An arginine, the only one in the site, stands beside a patch of isoleucines and phenylalanines on the delta subunit of Campylobacter F0F1 ATP synthase. A 92-residue minibinder is modelled against this surface, and substitutions are tried on the best design so far, the parent. All structures and outcomes here come from prediction, with nothing measured.

Target sequence, possibly one domain of the subunit: MENIIARRYAKAIASRADINDFYQNLCILNSAFVLPKFKNIIESNEIKKERKMEFLDSFFDIKNSSFQNFLRLLIENSRLECIPQIVKELERQKDIKKKRF

Starting binder: SDEELEFLLRRAEEEGDYDAPIIRKIFARLTGFYVKDGSEAEKEKYYRTRMLKFLRIAFELDDELRRLRKKKKGGGDDKDKKKKKKKKKKKK

Computed backbone of the complex, before any changes:
């Protein structure tokens, strides 16, 4: 079930001209998931969605509005916990592209 | 405010739920990505600024989450770790 959802997000990202930027930002976010307090905040139901967006904005330069809109979409659909699987799927798709050449 | 950053890093070390070396590695990676062409001074300023902003918000939200969960349990005394209450999963 979550693999299907992550594949949809990864497919949408893979068609973008700025895919390298999205991938790097997602990798950095993924590396933060080893921090228990970060994970606890992200996965909580008690912290409001607007505060979660503020928390994630603390990581990134707000000049990348496309990536911020993607994070907002994940927050609105309660899909932040899918970030590790989205990264994994993007890496799988890159490997498939390489093999076709 | 270098003093505030030092205070928050010390708090992160003492609480044990943050791993200060990991936090430093994450922000070093962010700095290398967003300020790859900067001088060493520009990179250090970016690194410290972003790390301070993150730590402020992270501790603020952690305190808020603890208060919200304590209210749910009807807490009287301030017990540090109301442990491990499984967070609610949304159903789907």

At the start, the binder's second helix lies along target Ile28, Ala32 and Phe59. Its third helix runs past target Phe55, that arginine (Arg51) and Ile47 to Glu46.

What happens with Ile23→Leu and Leu61→Glu in the binder?

Result: Predicted affinity falls sharply. Position 23 still touches target Leu35. Leu61 sits among target Ile41, Ile47, Arg51 and Phe55; glutamate loses Phe55 and pairs with Arg51, while binder Glu60 and Glu64 lose their salt bridges to it. A charge in this greasy pocket is the likelier cost.

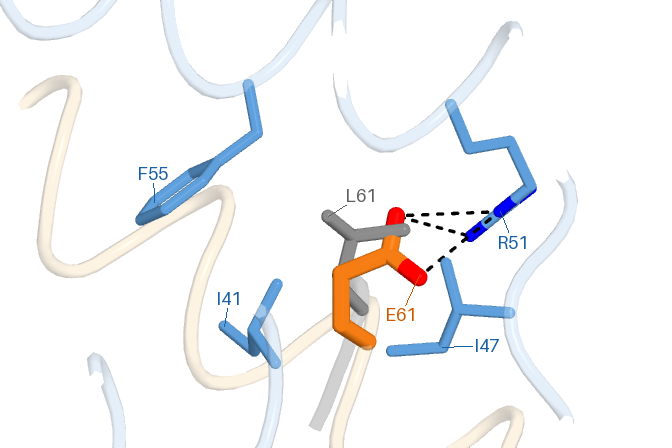
Leu61→Glu is shown with the old side chain gray, the new one orange, and target Ile41, Ile47, Arg51 and Phe55 blue. Only one of the repeated predictions is pictured each time, with dashes for its possible hydrogen bonds; the text follows the consensus of the predictions, so the two can differ.

How does the binder fare with Lys53→Ile and Leu65→Gln?

Result: The calculation strongly disfavors the mutant. In the parent, Lys53 rests on target Ser58, and Leu65 on target Asn40, Ser44, Glu46 and Ile47. The mutant cannot be placed reliably, so its contacts are unknown, though glutamine may be too polar to replace leucine.

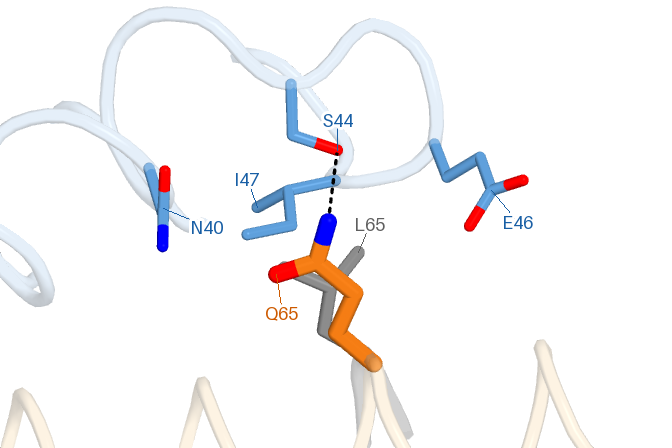
Leu65→Gln is shown by target Asn40, Ser44, Glu46 and Ile47.

What if Leu61→Glu is paired with Leu65→Phe?

Result: A much weaker binder is expected. Both leucines flank target Ile47, and without them no dependable pose emerges. Charge at 61, bulk at 65, or both could be responsible.

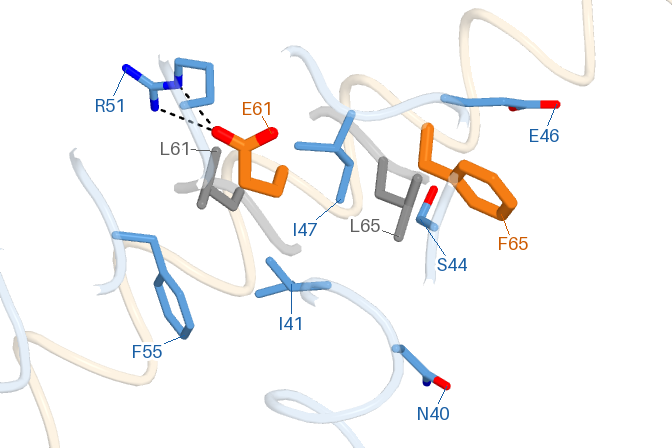
Leu61→Glu and Leu65→Phe are shown around target Ile41, Ile47, Arg51 and Phe55.

What do Leu65→Lys and Lys88→Ser do?

Result: Together they are computed to be highly unfavorable. Position 88, in the binder's tail, has no lasting contact either way. Lys65 only grazes the target residues that leucine covers, suggesting that a positive charge near target Glu46 cannot replace nonpolar packing.

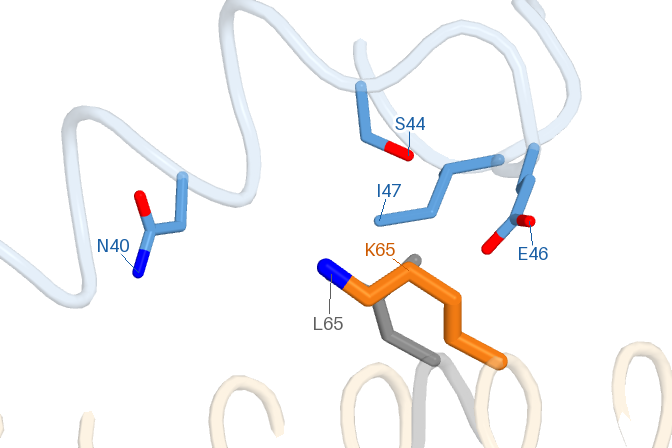
Leu65→Lys is shown by target Asn40, Ser44, Glu46 and Ile47.

How does a mutant with Asp17→Tyr, Ile26→Val, Ile57→Arg and Glu60→Tyr compare?

Result: Predicted affinity falls. Tyr17 keeps the contact with target Lys37, but the shorter Val26 hardly reaches target Ala32. Arg57 retains target Phe55 without Glu54, and Tyr60 gives up the salt bridge to target Arg51. Several small losses may add up.

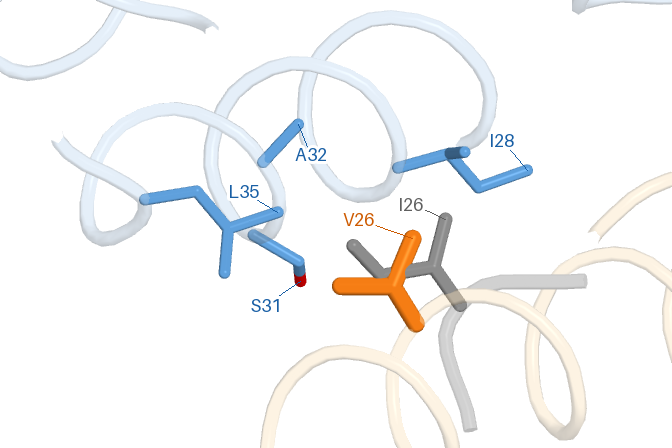
Ile26→Val is shown near target Ile28, Ser31, Ala32 and Leu35.

What follows from Tyr46→Phe, Glu60→Lys, Leu65→Ile and Lys90→Arg?

Result: The prediction is essentially unchanged, and the parent stays. Binder position 46 loses a faint contact with target Asp61, and 90 remains off the interface. Ile65 fits against target Ile41, Ser44 and Ile47, apparently a fair stand-in for leucine. Lys60 puts a like charge beside target Arg51, so the Glu60 salt bridge seems dispensable.

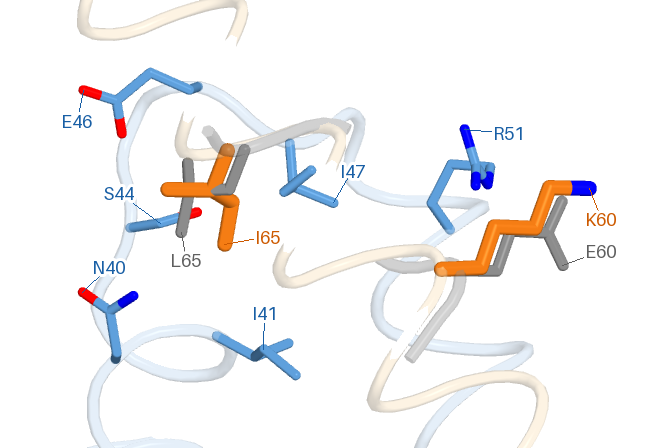
Leu65→Ile and Glu60→Lys are shown near target Ile41, Ser44, Ile47 and Arg51.

And Phe33→His, Phe54→Asn, Leu61→Asp and Arg69→Met?

Result: This set is expected to hurt badly, and the model finds no trustworthy pose. In the parent, Phe33 lies on target Asp21, Gln24 and Ile28, Phe54 on target Phe55 and Phe59, and Arg69 bonds to target Asn40 and Glu46. Polar residues at 54 and 61 plausibly spoil the hydrophobic center, but no substitution is isolated.

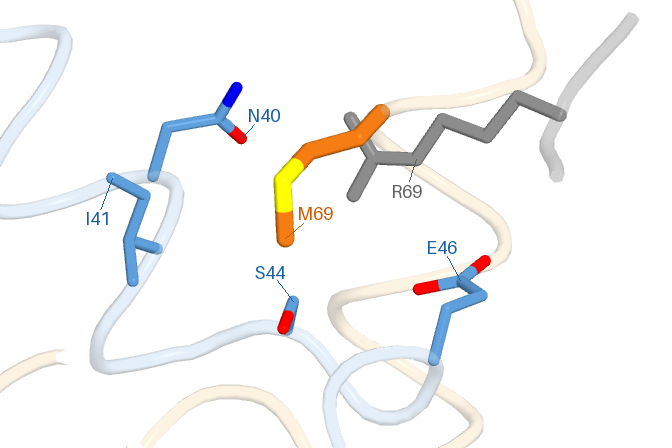
Arg69→Met, laid onto the parent's pose, is shown by target Asn40, Ser44 and Glu46.

What about Gly16→Ala, Phe33→His, Ile57→Leu and Phe59→Leu?

Result: Predicted affinity rises, and this mutant becomes the parent. His33 keeps target Gln24 and hydrogen-bonds to target Asp21, which phenylalanine can only lean on. Leu57 still covers target Glu54 and Phe55. Ala16 brushes target Lys37, while binder position 59 loses its faint contact there. Binder Phe54 and Ala58 gain target Phe38 and Phe55, respectively. Histidine seems suited to this polar edge, but the credit belongs to the set.

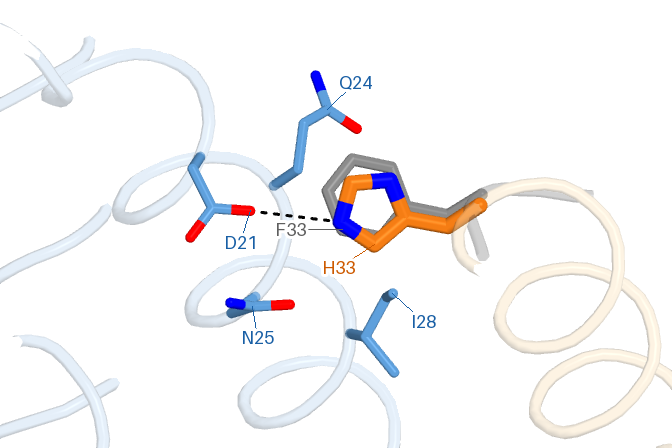
Phe33→His is shown with target Asp21, Gln24, Asn25 and Ile28.

How does this parent respond to Leu30→Phe and Arg50→Tyr?

Result: The calculation is about indifferent, so neither is kept. Phe30 holds leucine's contacts with target Ile28 and Phe60 and adds Phe59. Tyr50 trades arginine's hydrogen bonds to the backbone of target Asp57 and Ser58 for packing on Ser58. Both places appear to have room for a ring.

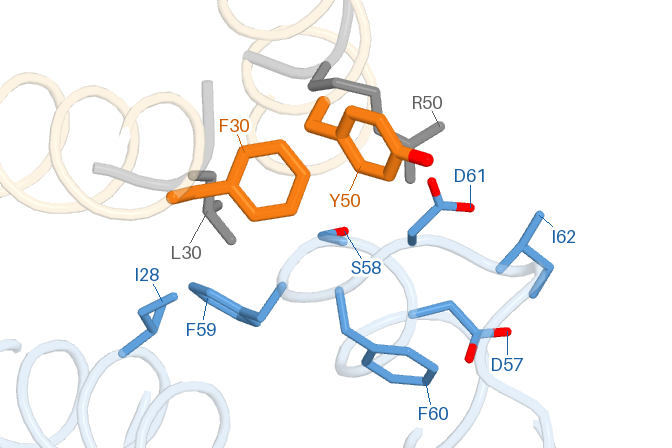
Arg50→Tyr and Leu30→Phe are shown near target Ile28, Ser58, Phe59, Phe60 and Asp61.

Where do Tyr18→Trp, Asp19→Ile, Leu61→Lys and Lys72→Leu lead?

Result: The mutant is expected to bind far more weakly, and its placement is uncertain. The parent's Tyr18 lies on target Leu35, Lys37 and Phe38, hydrogen-bonding to the Phe38 backbone. Asp19 skims target Leu35, and Lys72 pairs with target Glu46. Lysine at 61, facing a nonpolar pocket and target Arg51, is a reasonable suspect.

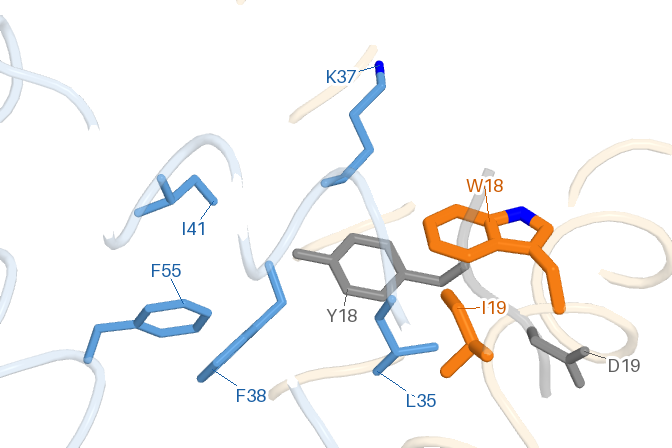
Tyr18→Trp and Asp19→Ile, laid onto the parent's pose, are shown by target Leu35, Lys37 and Phe38.

What is the effect of Tyr46→Ser with Asp62→Tyr?

Result: Computed affinity drops steeply. Ser46 loses tyrosine's contact with target Asp61, and Tyr62 merely rests on target Lys37, where aspartate forms a salt bridge. Binder Arg50 also loses its bond to the target Ser58 backbone. Either the lost ring or the lost charge could matter.

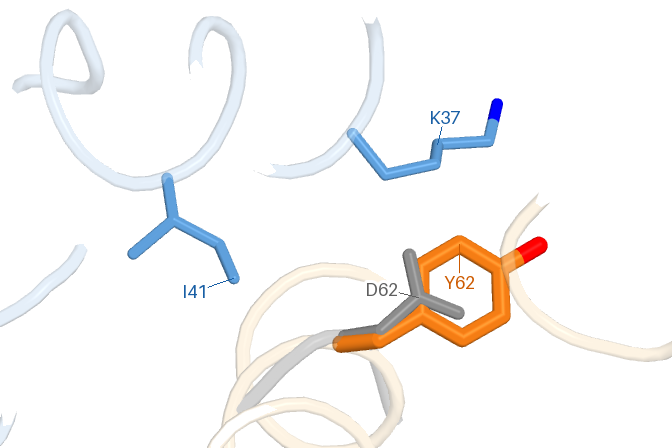
Asp62→Tyr is shown beside target Lys37 and Ile41.

What comes of Ile23→Ala and Leu30→Thr?

Result: The pair is heavily disfavored by the calculation. Ala23 loses a marginal contact with target Leu35. Thr30 scarcely reaches target Ile28 and Phe59, whereas leucine sits against target Ile28 and Phe60. Since phenylalanine is tolerated here, position 30 probably needs nonpolar bulk.

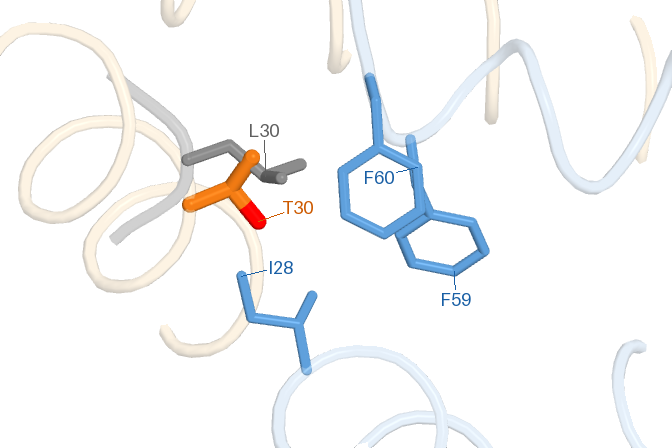
Leu30→Thr is shown by target Ile28, Phe59 and Phe60.

How do Arg48→Ser and Phe54→Trp perform?

Result: A stronger binder is expected, and both substitutions pass into the parent. Position 48 has no persistent target contact before or after. Trp54 keeps target Phe55 and Phe59 but loses Phe38, while binder Leu30 and Tyr34 gain target Phe59 and Phe60, respectively. The broader ring may suit this aromatic patch, though its effect is not separated from that of Ser48.

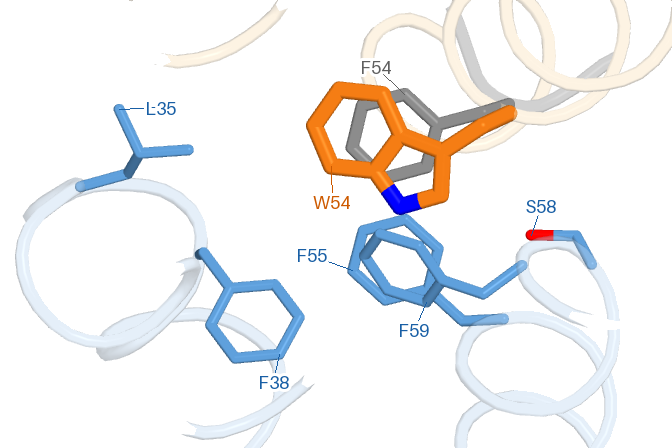
Phe54→Trp is shown among target Leu35, Phe38, Phe55 and Phe59.

What do Asp62→Val and Leu68→Lys bring?

Result: They are computed to be unfavorable. Lys68 stays on target Glu46 and adds a hydrogen bond to its backbone, but Val62 can only touch target Lys37. As with tyrosine at 62, the missing salt bridge is a plausible cost.

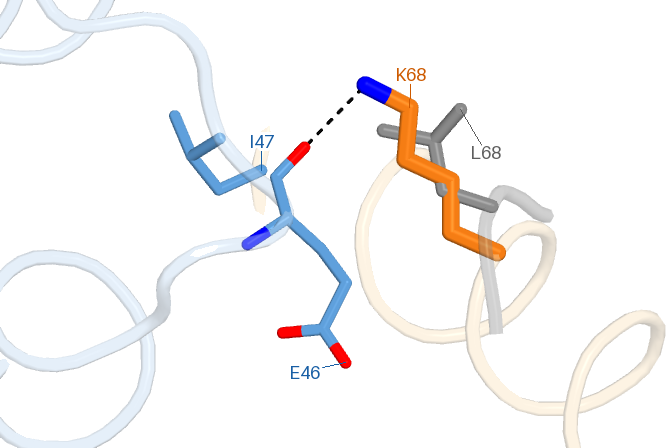
Leu68→Lys is shown by target Glu46 and Ile47.

What happens with Tyr18→Asp, Leu57→Gln, Glu64→Gln and Leu65→Val?

Result: Predicted affinity declines. Asp18 leaves the target. Gln57 bonds to the backbone of target Phe55 but loses Glu54, and Gln64 keeps target Ile47 without the salt bridge to Arg51. Val65 reaches only target Ser44 and Ile47. The new hydrogen bond apparently cannot offset the lost packing and charge pairing.

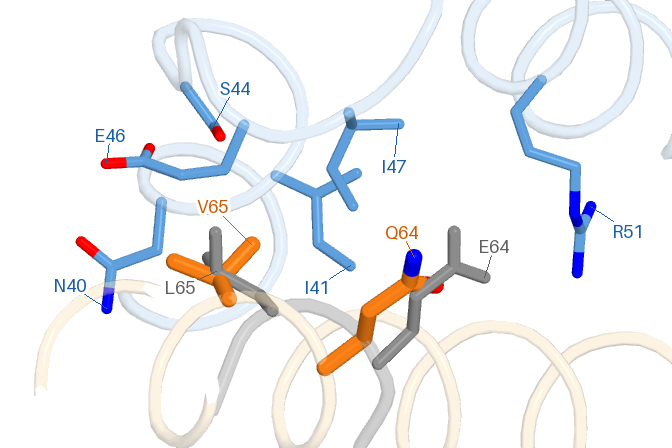
Leu65→Val and Glu64→Gln are shown near target Ser44, Ile47 and Arg51.

How does the binder take Tyr18→Phe, Phe27→His, Leu61→Ile and Leu68→Val?

Result: The calculation disfavors them by a wide margin. Ile61 and Val68 retain their leucines' contacts. Phe18, lacking the hydroxyl, loses the bond to the target Phe38 backbone and keeps only target Lys37, while His27 comes away from target Phe59. The contacts point to positions 18 and 27, although isoleucine's different shape at 61 may contribute.

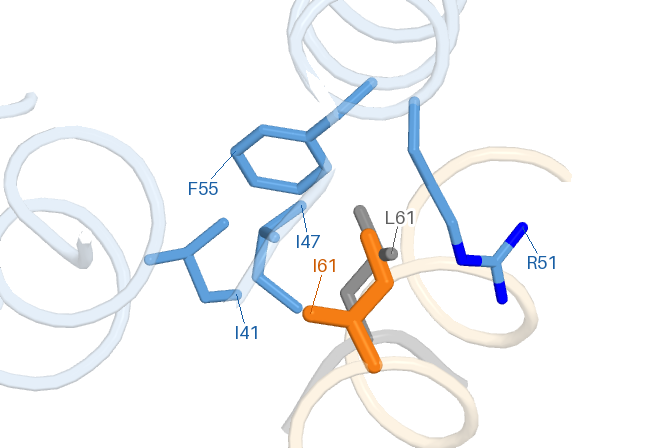
Leu61→Ile is shown among target Ile41, Ile47, Arg51 and Phe55.

What if Tyr46→Ser is combined with Lys53→Ile?

Result: This is expected to hurt greatly. Ser46 loses a light contact with target Asp61, Ile53 draws back from target Ser58, and binder Tyr18 loses its bond to the target Phe38 backbone. These modest changes do not readily explain so large a drop.

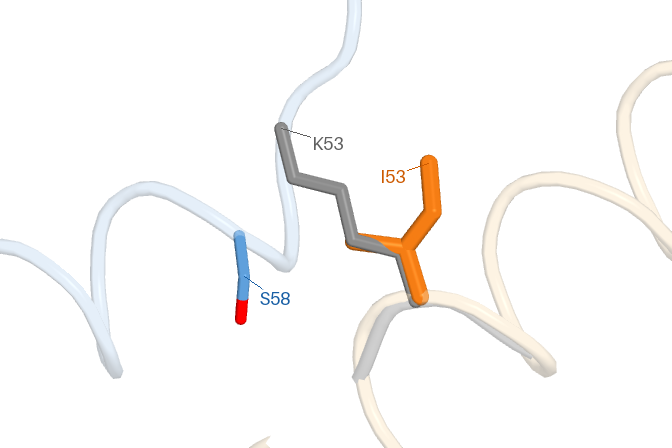
Lys53→Ile is shown beside target Ser58.

What results from Thr31→Ala, Tyr34→Ser, Trp54→Phe and Arg69→Glu?

Result: Predicted affinity holds about level, and the parent is retained. Position 31 stays off the interface. Ser34 gives up target Asn25 and Phe60, and Glu69 gives up target Glu46. Phe54 regains target Phe38, and binder His33 picks up target Asn25 and Ile28, perhaps compensating. Tryptophan at 54 therefore does not seem essential.

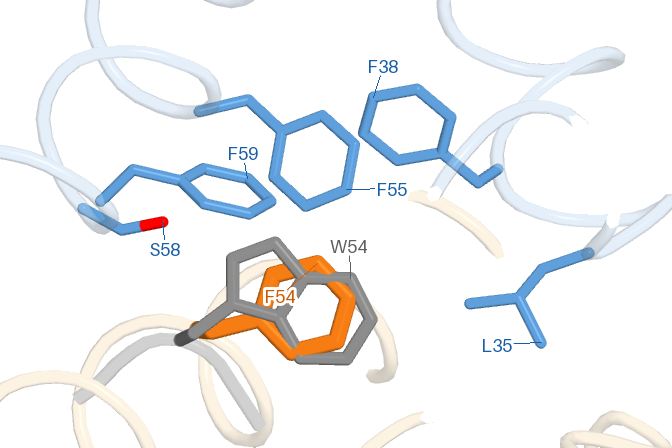
Trp54→Phe is shown among target Leu35, Phe38, Phe55 and Phe59.

How do Arg29→Gln, Arg50→Gln, Glu64→His and Lys72→Ser compare with the parent?

Result: Predicted affinity is much lower. Gln29 keeps target Ile28 and bonds to target Ser31. Gln50, however, loses the bond to the target Ser58 backbone without packing as tyrosine does. His64 loses target Ile47 and Arg51, and Ser72 loses target Glu46. Removing these salt bridges together may be costly.

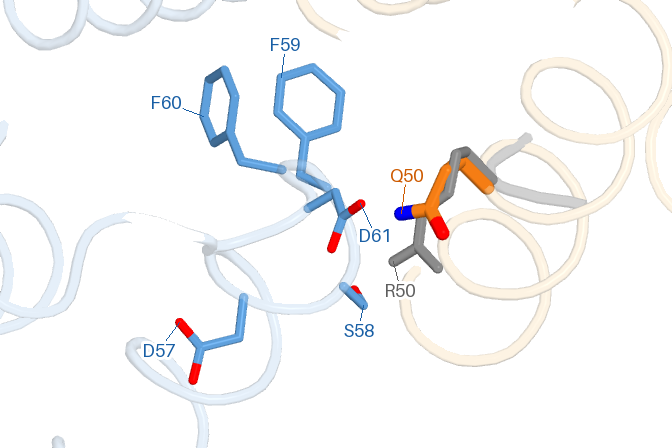
Arg50→Gln is shown near target Ser58, Phe60 and Asp61.

The best design overall carries Gly16→Ala, Phe33→His, Arg48→Ser, Phe54→Trp, Ile57→Leu and Phe59→Leu. It is expected to be a far stronger binder than the start, and its interface is predicted with confidence.

Final binder: SDEELEFLLRRAEEEADYDAPIIRKIFARLTGHYVKDGSEAEKEKYYSTRMLKWLRLALELDDELRRLRKKKKGGGDDKDKKKKKKKKKKKK

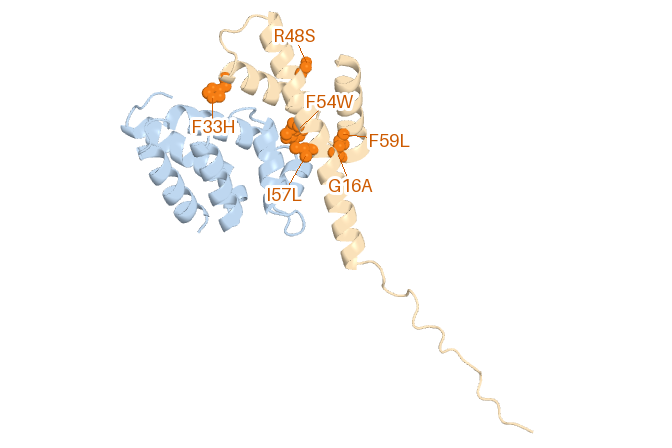
The final complex shows the target in pale blue, the binder in pale orange, and side chains that differ from the start as orange spheres.

What, then, does this target want? Since substitutions always come in groups, each preference is an inference. The predictions favor a nonpolar center: binder Leu61 among target Ile41, Ile47 and Phe55, leucine or isoleucine at 65, and tryptophan or phenylalanine at 54 against target Phe55 and Phe59. Alongside these, they favor Leu57, Phe27, and leucine or phenylalanine at 30.

Around that center, they favor binder Tyr18 at target Phe38, His33 at target Asp21, Asp62 at target Lys37, Glu64 at target Arg51, and Lys72 at target Glu46. Arginine or tyrosine serves at 50, while binder positions 34, 60 and 69 look more forgiving. The calculations argue against replacing Leu61, especially with a charge, and against polar, aromatic or shorter residues at 65, small ones at 30 or 46, and loss of the acid at 62.